Reshaping a helical minibinder for a Sphingomonas hemerythrin-like protein

The starting design is a 66-residue minibinder with two helices and an acidic tail. It lays both helices against a mostly helical face of its target, a hemerythrin-like domain-containing protein from an unclassified Sphingomonas.

Target sequence: MIERSTLSDEHAAILEIAGAILDIIAQPDFDVILAIKMRWRLGHALAVHLAKEDKIIYPRLKQQGNAQVADLAQRFEREMGGLSVEYQRYMVAWAGESIRADRDAFRADTRRILSLLALRVEREEAELYPMYEATGETAAVTGGHLAPPFAKSG

Starting design: MLKKFFKLTKKSSEKLDSLFERLKKADDDDETIDELDEDFIEFMGDLFEELDEFFNDLDDDDDDDD

Backbone model:
Amino acid sequence: MIERSTLSDEHAAILEIAGAILDIIAQPDFDVILAIKMRWRLGHALAVHLAKEDKIIYPRLKQQGNAQVADLAQRFEREMGGLSVEYQRYMVAWAGESIRADRDAFRADTRRILSLLALRVEREEAELYPMYEATGETAAVTGGHLAPPFAKSG
Amino acid sequence: MLKKFFKLTKKSSEKLDSLFERLKKADDDDETIDELDEDFIEFMGDLFEELDEFFNDLDDDDDDDD
């Protein structure tokens, strides 16, 4: 079982890295090496986090959630589920020599991908993760449990 | 299953740290850094593929009606 707090901690770490990247590239003559270095950490963190969400979290919500939860998960997946593929494309497009060839295009594309990331994080924290926690609480109570105090008040 | 997933991600994080150590030791020239970044991009492609394979193996939890 993946705890909501672990997912939220990953979001916080990802946003911190994203913020650092945005600060770096805001400089017109930014340090390309520093940008590459920070992008490594972001890429790895995203790969792991998005795989966990796309392959475990979203399927669980669609499978074990009520109709409202399943609909939310399906909508979010449709709207934001392509981030992993988009980030992979972004990495391939922006090898170091490509960045140096057009810093302005790199900056614009980086702002675009990080805006998609920030939106997904915001929506997941506000709407999806509370639903995941509620669903996981029910499963955790039955699986490896203390007595379920109020999990079945319905 | 979740333990194996976390073990895979820990292993990949250690590989990433190794790439950072190589970066710290490298001369600060564009050619050297670009080579390391190409290695990183390849590492990431492998990671995405490994993650995809790992979760495909987990589909034995799937109640396939067929």
């Amino acid at each position: 079982m993946i705890e909501r707090s672990t997912l939220s901690d990953e979001h916080a770490a990802i946003l911190e890295i994203a913020g650092a990247i945005l600060d770096i590239i805001a400089q017109p003559d930014f340090d390309v090496i520093l940008a590459i270095k920070m992008r490594w950490r972001l890429g790895h963190a995203l790969a792991v986090h998005l795989a966990k969400e796309d392959k475990i979290i979203y399927p669980r919500l669609k499978q074990q959630g009520n109709a409202q939860v399943a609909d939310l998960a399906q909508r979010f997946e449709r709207e934001m589920g392509g981030l992993s593929v988009e980030y992979q494309r972004y990495m391939v497009a922006w090898a170091g020599e490509s960045i140096r060839a057009d810093r302005d295009a790199f900056r614009a594309d980086t702002r675009r991908i990080l805006s998609l990331l920030a939106l997904r994080v915001e929506r997941e924290e506000a709407e999806l993760y509370p639903m995941y926690e509620a669903t996981g609480e029910t499963a955790a109570v039955t699986g490896g449990h203390l007595a379920p105090p109020f999990a079945k008040s319905g | 299953m979740l333990k194996k997933f976390f073990k895979l991600t820990k292993k990949s994080s250690e590989k990433l740290d190794s790439l950072f150590e190589r970066l710290k030791k490298a001369d600060d020239d564009d050619e050297t850094i670009d080579e390391l970044d190409e290695d990183f991009i390849e590492f990431m492609g492998d990671l995405f593929e490994e993650l995809d394979e790992f979760f495909n193996d987990l589909d034995d939890d799937d109640d396939d009606d067929d």

Leucines and phenylalanines from both binder helices gather around the target's Trp40 and His44, while aspartates along the second helix pair with target Arg100, Arg39 and Lys55. All structures here, and all verdicts on whether binding rises, falls or holds, are computed rather than measured. Each design is made from the parent sequence, meaning the best so far, and compared with it.

1. What happens on changing binder Ile41 to Met? The isoleucine sits in the second helix and rests against target Ala95. Result: predicted binding is essentially unchanged, and the parent sequence stays. Methionine reaches target Met91 and Val92, but binder Met44 loses its own contact with Met91, so gains and losses may cancel.

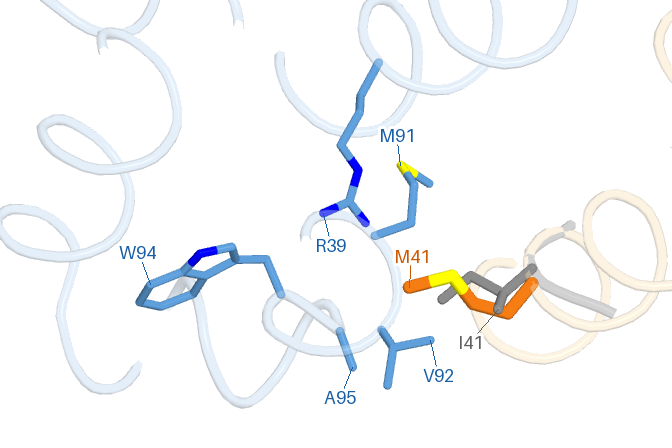
Binder Ile41 to Met near target Met91, Val92 and Ala95, with the old side chain in gray, the new one in orange and target residues in blue. Throughout, dashed lines are the polar contacts of just the one model drawn; a bond that most other predictions lack is treated as absent in the text.

2. How does the binder fare with Ser12 to Met and Asp37 to Ile together? Ser12, in the first helix, hydrogen-bonds to target His44. Asp37, in the second, touches target Ile36, forms a salt bridge with Arg39 and hydrogen-bonds to Trp40. Result: the design ranks worse. It cannot be placed reliably on the target. Losing those polar links is a plausible cause, though neither replacement can be blamed individually.

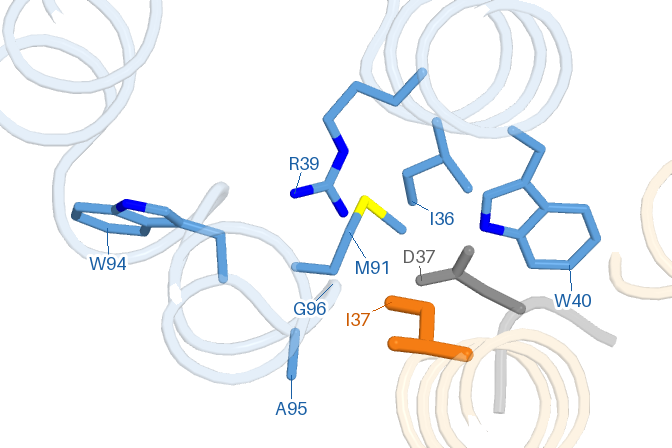
Binder Asp37 to Ile beside target Ile36, Arg39 and Trp40.

3. What does Phe55 to Leu do? This binder residue lies in the loop after the second helix, against target Ala51, Lys55 and Ile56. Result: predicted binding is improved, and this becomes the parent sequence. Of those partners, leucine keeps only Lys55. A smaller side chain may be easier to accommodate here, but the contacts do not explain the gain.

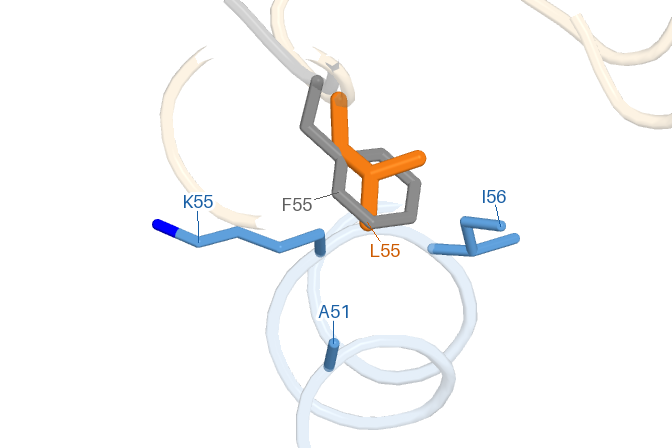
Binder Phe55 to Leu with target Ala51, Lys55 and Ile56.

4. What about binder Asp37 to Ser? The aspartate meets target Ile36, Arg39 and Trp40, and serine is shorter and uncharged. Result: the design ranks about the same and is not kept. Serine only grazes target Trp40 and Ala95, while the binder's Phe20 and Leu23 pick up contacts. The salt bridge appears dispensable in this setting, with a small polar residue in its place.

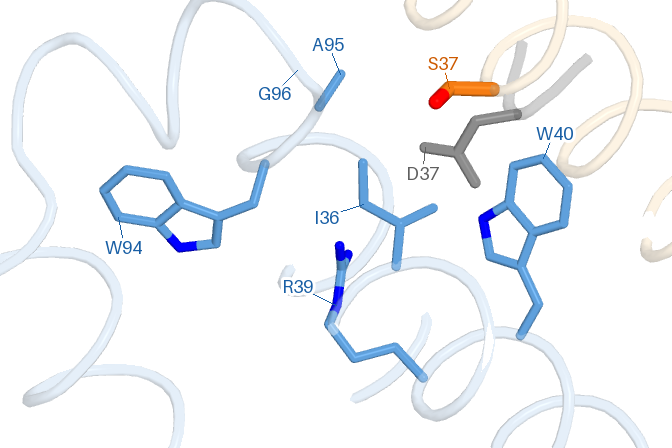
Binder Asp37 to Ser near target Arg39, Trp40 and Ala95.

5. What follows from pairing Asp30 to Phe with Phe40 to Glu? In the binder's second helix, Asp30 forms a salt bridge with target Arg100, and Phe40 leans on target Trp40. Result: this is a far poorer predicted binder, with no dependable placement. Burying a charge beside the tryptophan is probably costly, although the lost salt bridge could also contribute.

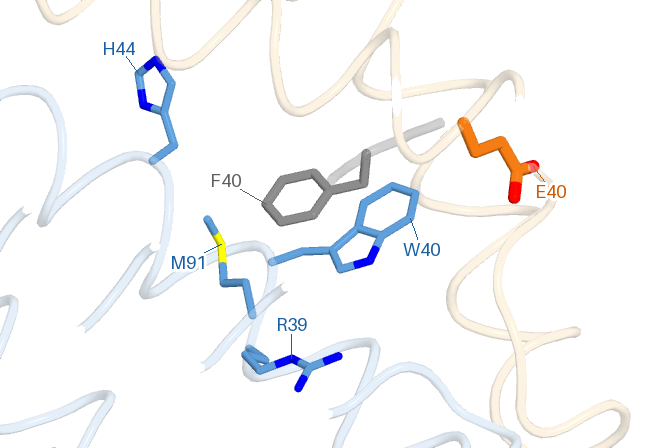
Binder Phe40 to Glu, laid onto the earlier design's pose, with target Arg39, Trp40, His44 and Met91.

6. How does Leu23 to Arg play out? The leucine, late in the binder's first helix, lies against target Lys37 and Trp40. Result: predicted binding is sharply reduced. Arginine touches the same residues, but binder Phe20 loses target Trp40 and binder Phe43 loses target His44. A positive charge next to the target's lysine may unsettle this hydrophobic cluster.

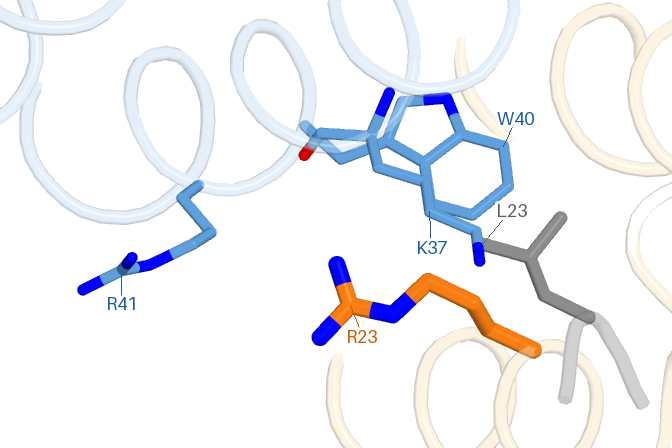
Binder Leu23 to Arg beside target Lys37, Trp40 and Arg41.

7. What is the effect of Asp59 to Asn in the binder's tail? The aspartate makes only glancing contact with target Arg60 and Gln64. Result: the design ranks worse. Asparagine finds no lasting partner on the target. Removing the charge may weaken a loose attraction to that arginine, but such faint contacts are thin evidence.

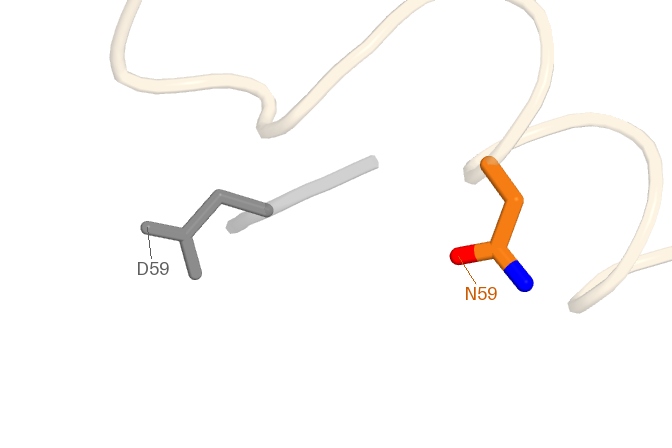
Binder Asp59 to Asn, with the old binder laid onto the new pose and no target residue near enough to draw.

8. What comes of binder Phe40 to Ile? The ring lying against target Trp40 gives way to a branched side chain that is also hydrophobic. Result: predicted binding is greatly reduced, and no trustworthy bound arrangement emerges. Hydrophobicity alone seems insufficient here, perhaps because isoleucine lacks the reach and flat face of the ring.

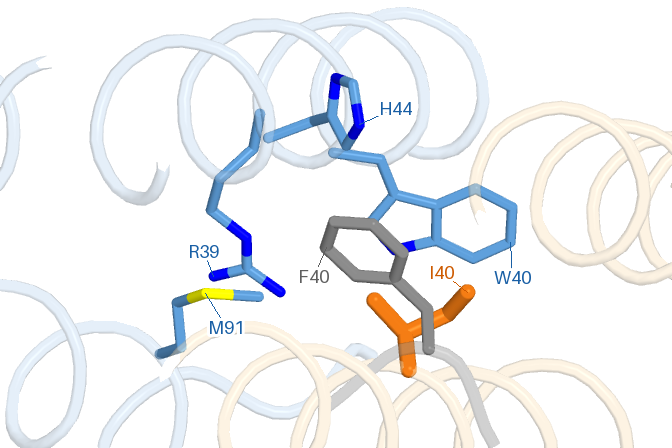
Binder Phe40 to Ile among target Arg39, Trp40, His44 and Met91.

9. Does Phe48 to Tyr make a difference? This replacement adds a hydroxyl to a ring in the binder's second helix that contacts target Ala47 and Gln88. Result: predicted binding is about the same, so phenylalanine stays. Tyrosine keeps the same partners, suggesting that the ring does the work and the hydroxyl is simply tolerated.

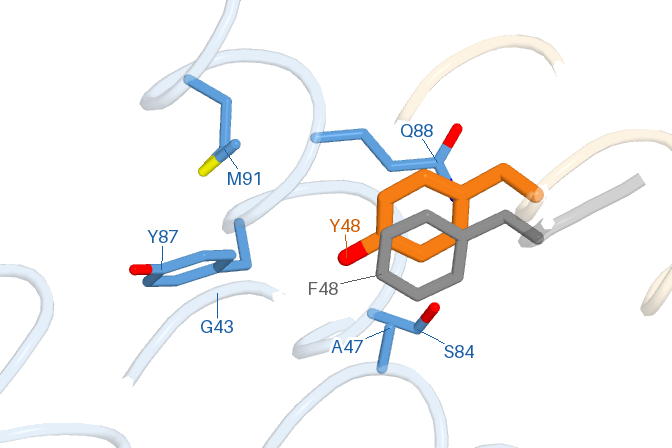
Binder Phe48 to Tyr near target Ala47, Tyr87, Gln88 and Met91.

10. Where does Leu51 to Ala leave the design? The leucine sits near the end of the binder's second helix, covering target Ala51. Result: it ranks far worse, and its position on the target becomes uncertain. The target's alanine offers only a methyl group, so the binder probably needs a longer side chain to fill the space between the helices.

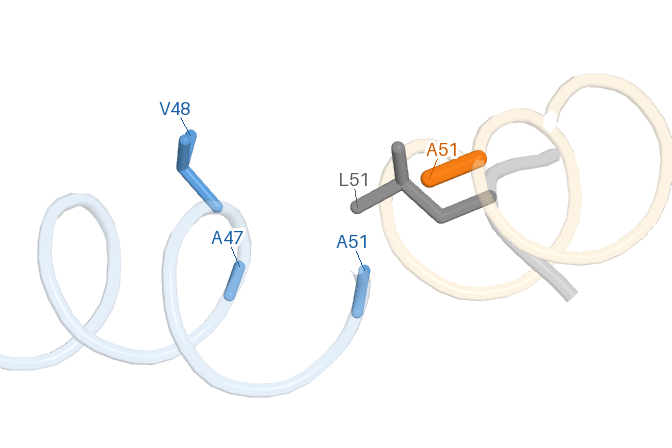
Binder Leu51 to Ala with target Ala47, Val48 and Ala51.

11. How does binder Ile41 to Leu compare? In the current parent sequence, the isoleucine just brushes target Met91 and Val92. Result: predicted binding is reduced. Leucine settles more fully against both, but binder Ile33 and Asp37 lose touch with target Ile36, and binder Asp28 loses its salt bridge to target Lys37. Since flexible methionine is tolerated here, leucine's branching may be the difficulty.

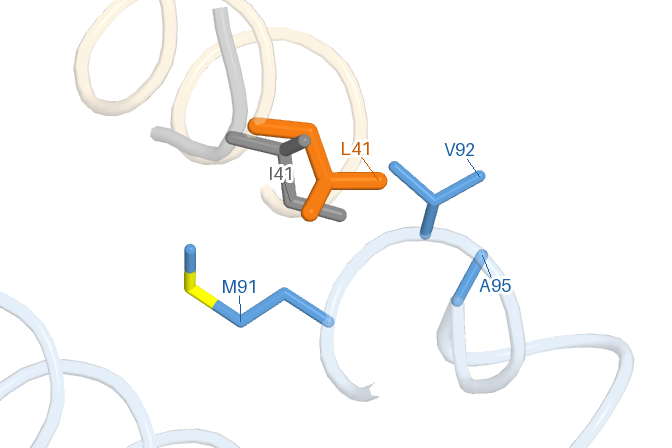
Binder Ile41 to Leu beside target Met91, Val92 and Ala95.

12. What happens with Leu55 to Ile? The binder's loop leucine touches target Lys55, and the replacement moves its branch closer to the backbone. Result: this is a better predicted binder and becomes the parent sequence. Isoleucine has no persistent target contact itself. However, binder Phe54 now meets target Lys55, binder Asp52 gains a backbone hydrogen bond with that lysine, and binder Phe6 reaches target Ile2. The benefit may be indirect, through the way nearby residues settle.

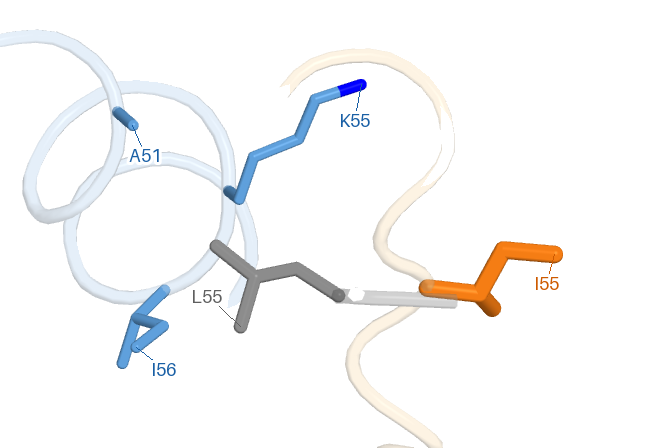
Binder Leu55 to Ile near target Ala51, Lys55 and Ile56.

13. What does binder Asp30 to Ser change? The aspartate lies against target Arg100 and pairs with its charge. Result: predicted binding is effectively unchanged, and Asp30 is retained. Serine hydrogen-bonds to the same arginine, which suggests that a neutral polar contact can stand in for this salt bridge.

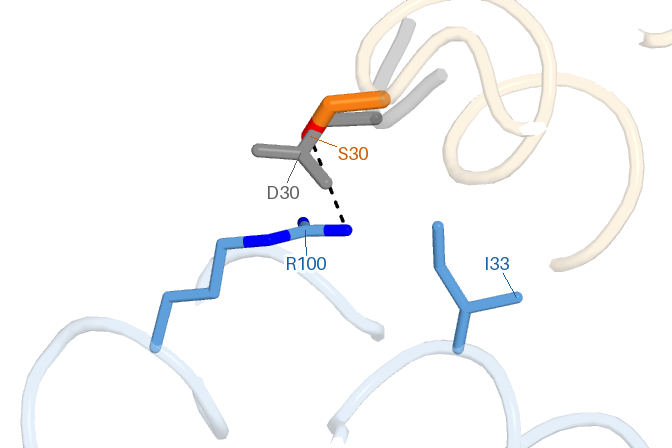
Binder Asp30 to Ser with target Ile33 and Arg100.

14. How do Phe40 to Met and Phe48 to His behave together? Binder Phe40 contacts target Trp40, while binder Phe48 now spans target Ala47, Ser84, Gln88 and Met91. Result: the design ranks worse. Methionine still meets the tryptophan, and histidine hydrogen-bonds to Gln88 but gives up the other partners. Poorer hydrophobic coverage at either site could be responsible.

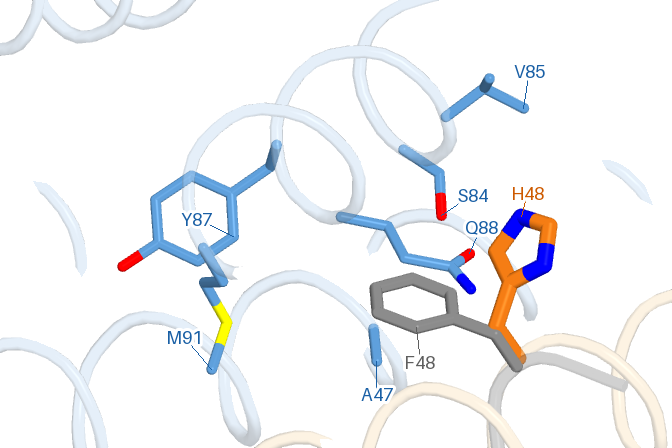
Binder Phe48 to His among target Ala47, Ser84, Gln88 and Met91.

15. What about Ile33 to Val with Asp37 to Glu? In the second helix, binder Ile33 touches the target's Ile33 and Ile36, and binder Asp37 engages target Ile36, Arg39 and Trp40. Result: predicted binding is strongly reduced. Valine reaches only target Ile33. Glutamate keeps the salt bridge but hydrogen-bonds to the backbone of target Gly96 instead of Trp40. Either the thinner packing or the longer acid might spoil the fit.

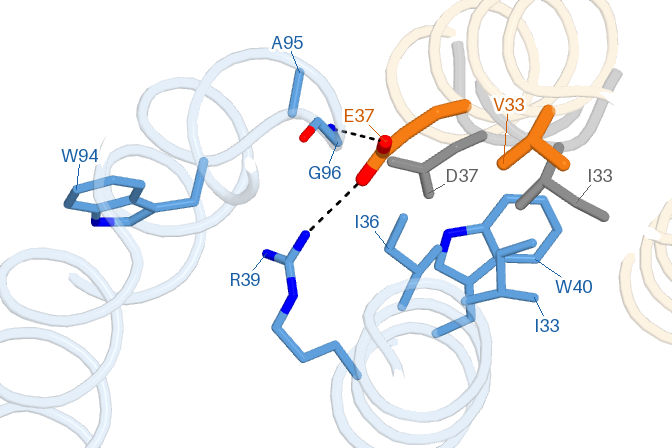
Binder Ile33 to Val and Asp37 to Glu near target Ile33, Ile36, Arg39, Trp40 and Gly96.

16. How does binder Phe40 to Asp fare? A short acid takes the place of the ring against target Trp40. Result: the design is a much poorer predicted binder, and the complex cannot be modelled with confidence. Aspartate likely leaves a gap while bringing charge into a nonpolar cluster.

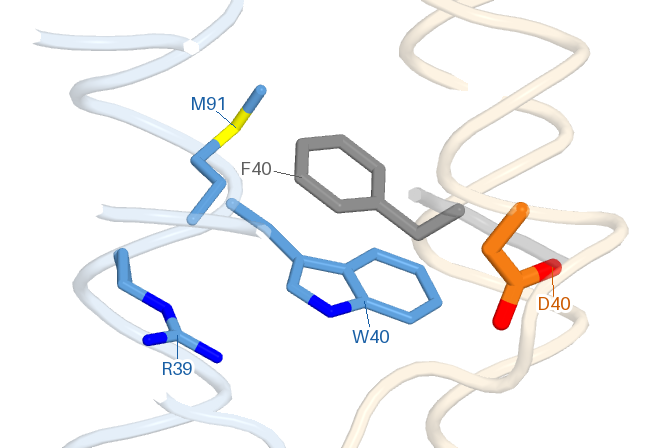
Binder Phe40 to Asp, laid onto the earlier design's pose, with target Arg39, Trp40 and Met91.

17. What follows from binder Asp37 to Ala? This removes the carboxylate that links to target Arg39 and Trp40. Result: the design ranks far worse. Alanine scarcely reaches Trp40, and binder Leu19 loses contact with it. The contrast with serine hints that a small side chain needs polarity here, although the two designs come from different parent sequences.

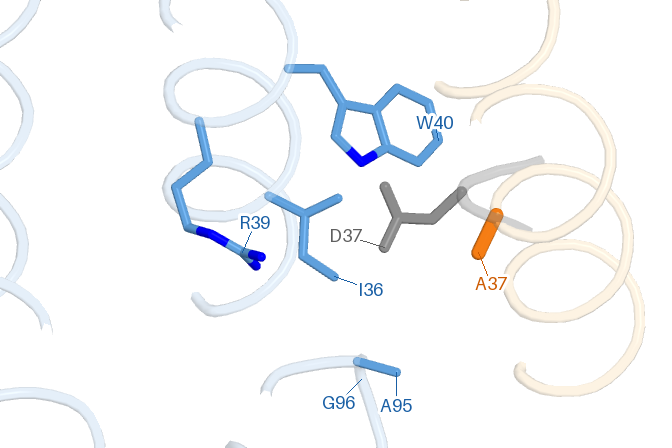
Binder Asp37 to Ala beside target Ile36, Arg39 and Trp40.

18. And what of binder Asp37 to Arg? A long, positive side chain replaces the acid that contacts target Ile36, Arg39 and Trp40. Result: predicted binding is greatly reduced. The binder shifts, with the arginine lying against target Trp40 and Ala95 and hydrogen-bonding to the backbone of Val92. Its bulk and repulsion from target Arg39 probably outweigh these contacts.

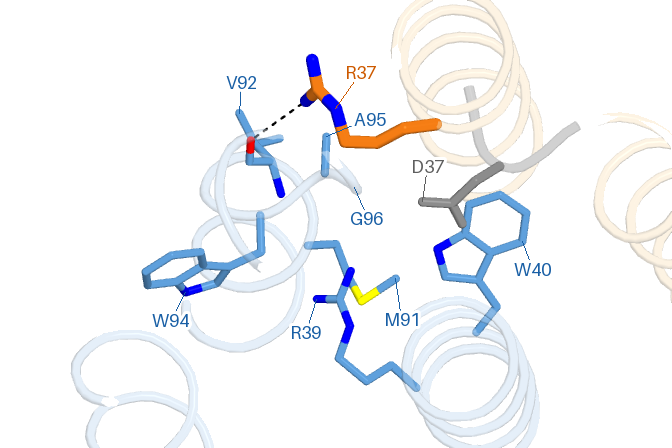
Binder Asp37 to Arg among target Arg39, Trp40, Val92 and Ala95.

19. What do Asp28 to Gly and Phe40 to Tyr do together? Asp28, in the loop between the binder's helices, touches target Ile33 and forms a salt bridge with Lys37. Binder Phe40 rests on target Trp40. Result: predicted binding is improved, and both replacements are kept. Tyrosine preserves the ring contact and adds hydrogen bonds to the backbone of target Arg39 and Trp40, while glycine only skims target Ile33. The hydroxyl may anchor the ring and glycine may ease the turn, but their contributions cannot be separated.

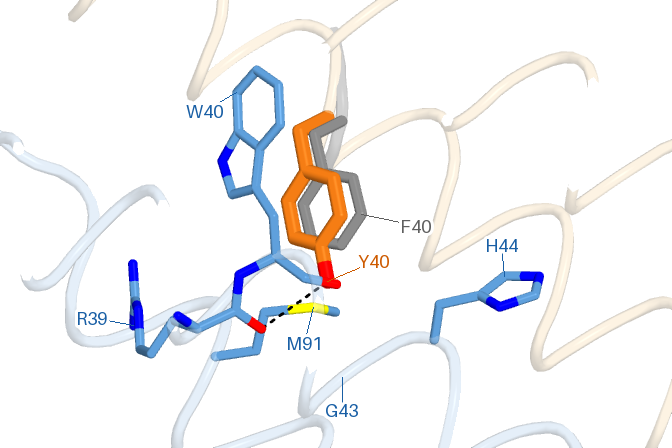
Binder Phe40 to Tyr near target Arg39, Trp40, Gly43 and His44.

The best design overall carries Asp28 to Gly, Phe40 to Tyr and Phe55 to Ile, the last reached by way of leucine. It ranks far better than the start, and its interface is predicted with confidence.

Final design: MLKKFFKLTKKSSEKLDSLFERLKKADGDDETIDELDEDYIEFMGDLFEELDEFINDLDDDDDDDD

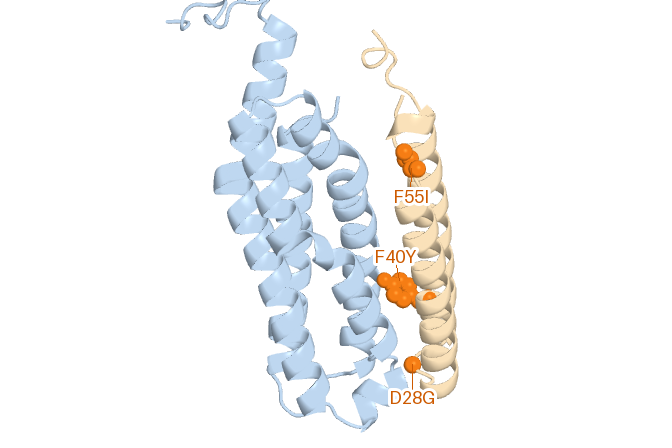
The whole final complex, with the target in pale blue, the binder in pale orange and side chains that differ from the start as orange spheres.

The predictions favor a binder that surrounds target Trp40 with hydrophobic side chains, here Leu16, Leu19, Phe20, Leu23 and Leu36, plus an aromatic ring at binder position 40. Further along, they favor leucine's bulk at binder position 51, facing target Ala47 and Ala51, and accept phenylalanine or tyrosine at position 48. At binder position 55, isoleucine does best of the residues tried, apparently without holding the target directly.

The favored polar contacts are specific to their sites. Binder position 37, beside target Arg39 and Trp40, suits a short polar residue, either aspartate or serine, and the same two serve at position 30, opposite target Arg100. The replacements to avoid in the binder, by these predictions, are arginine at 23 or 37, alanine at 37 or 51, an acid or isoleucine at 40 and, less severely, leucine at 41 or asparagine at 59.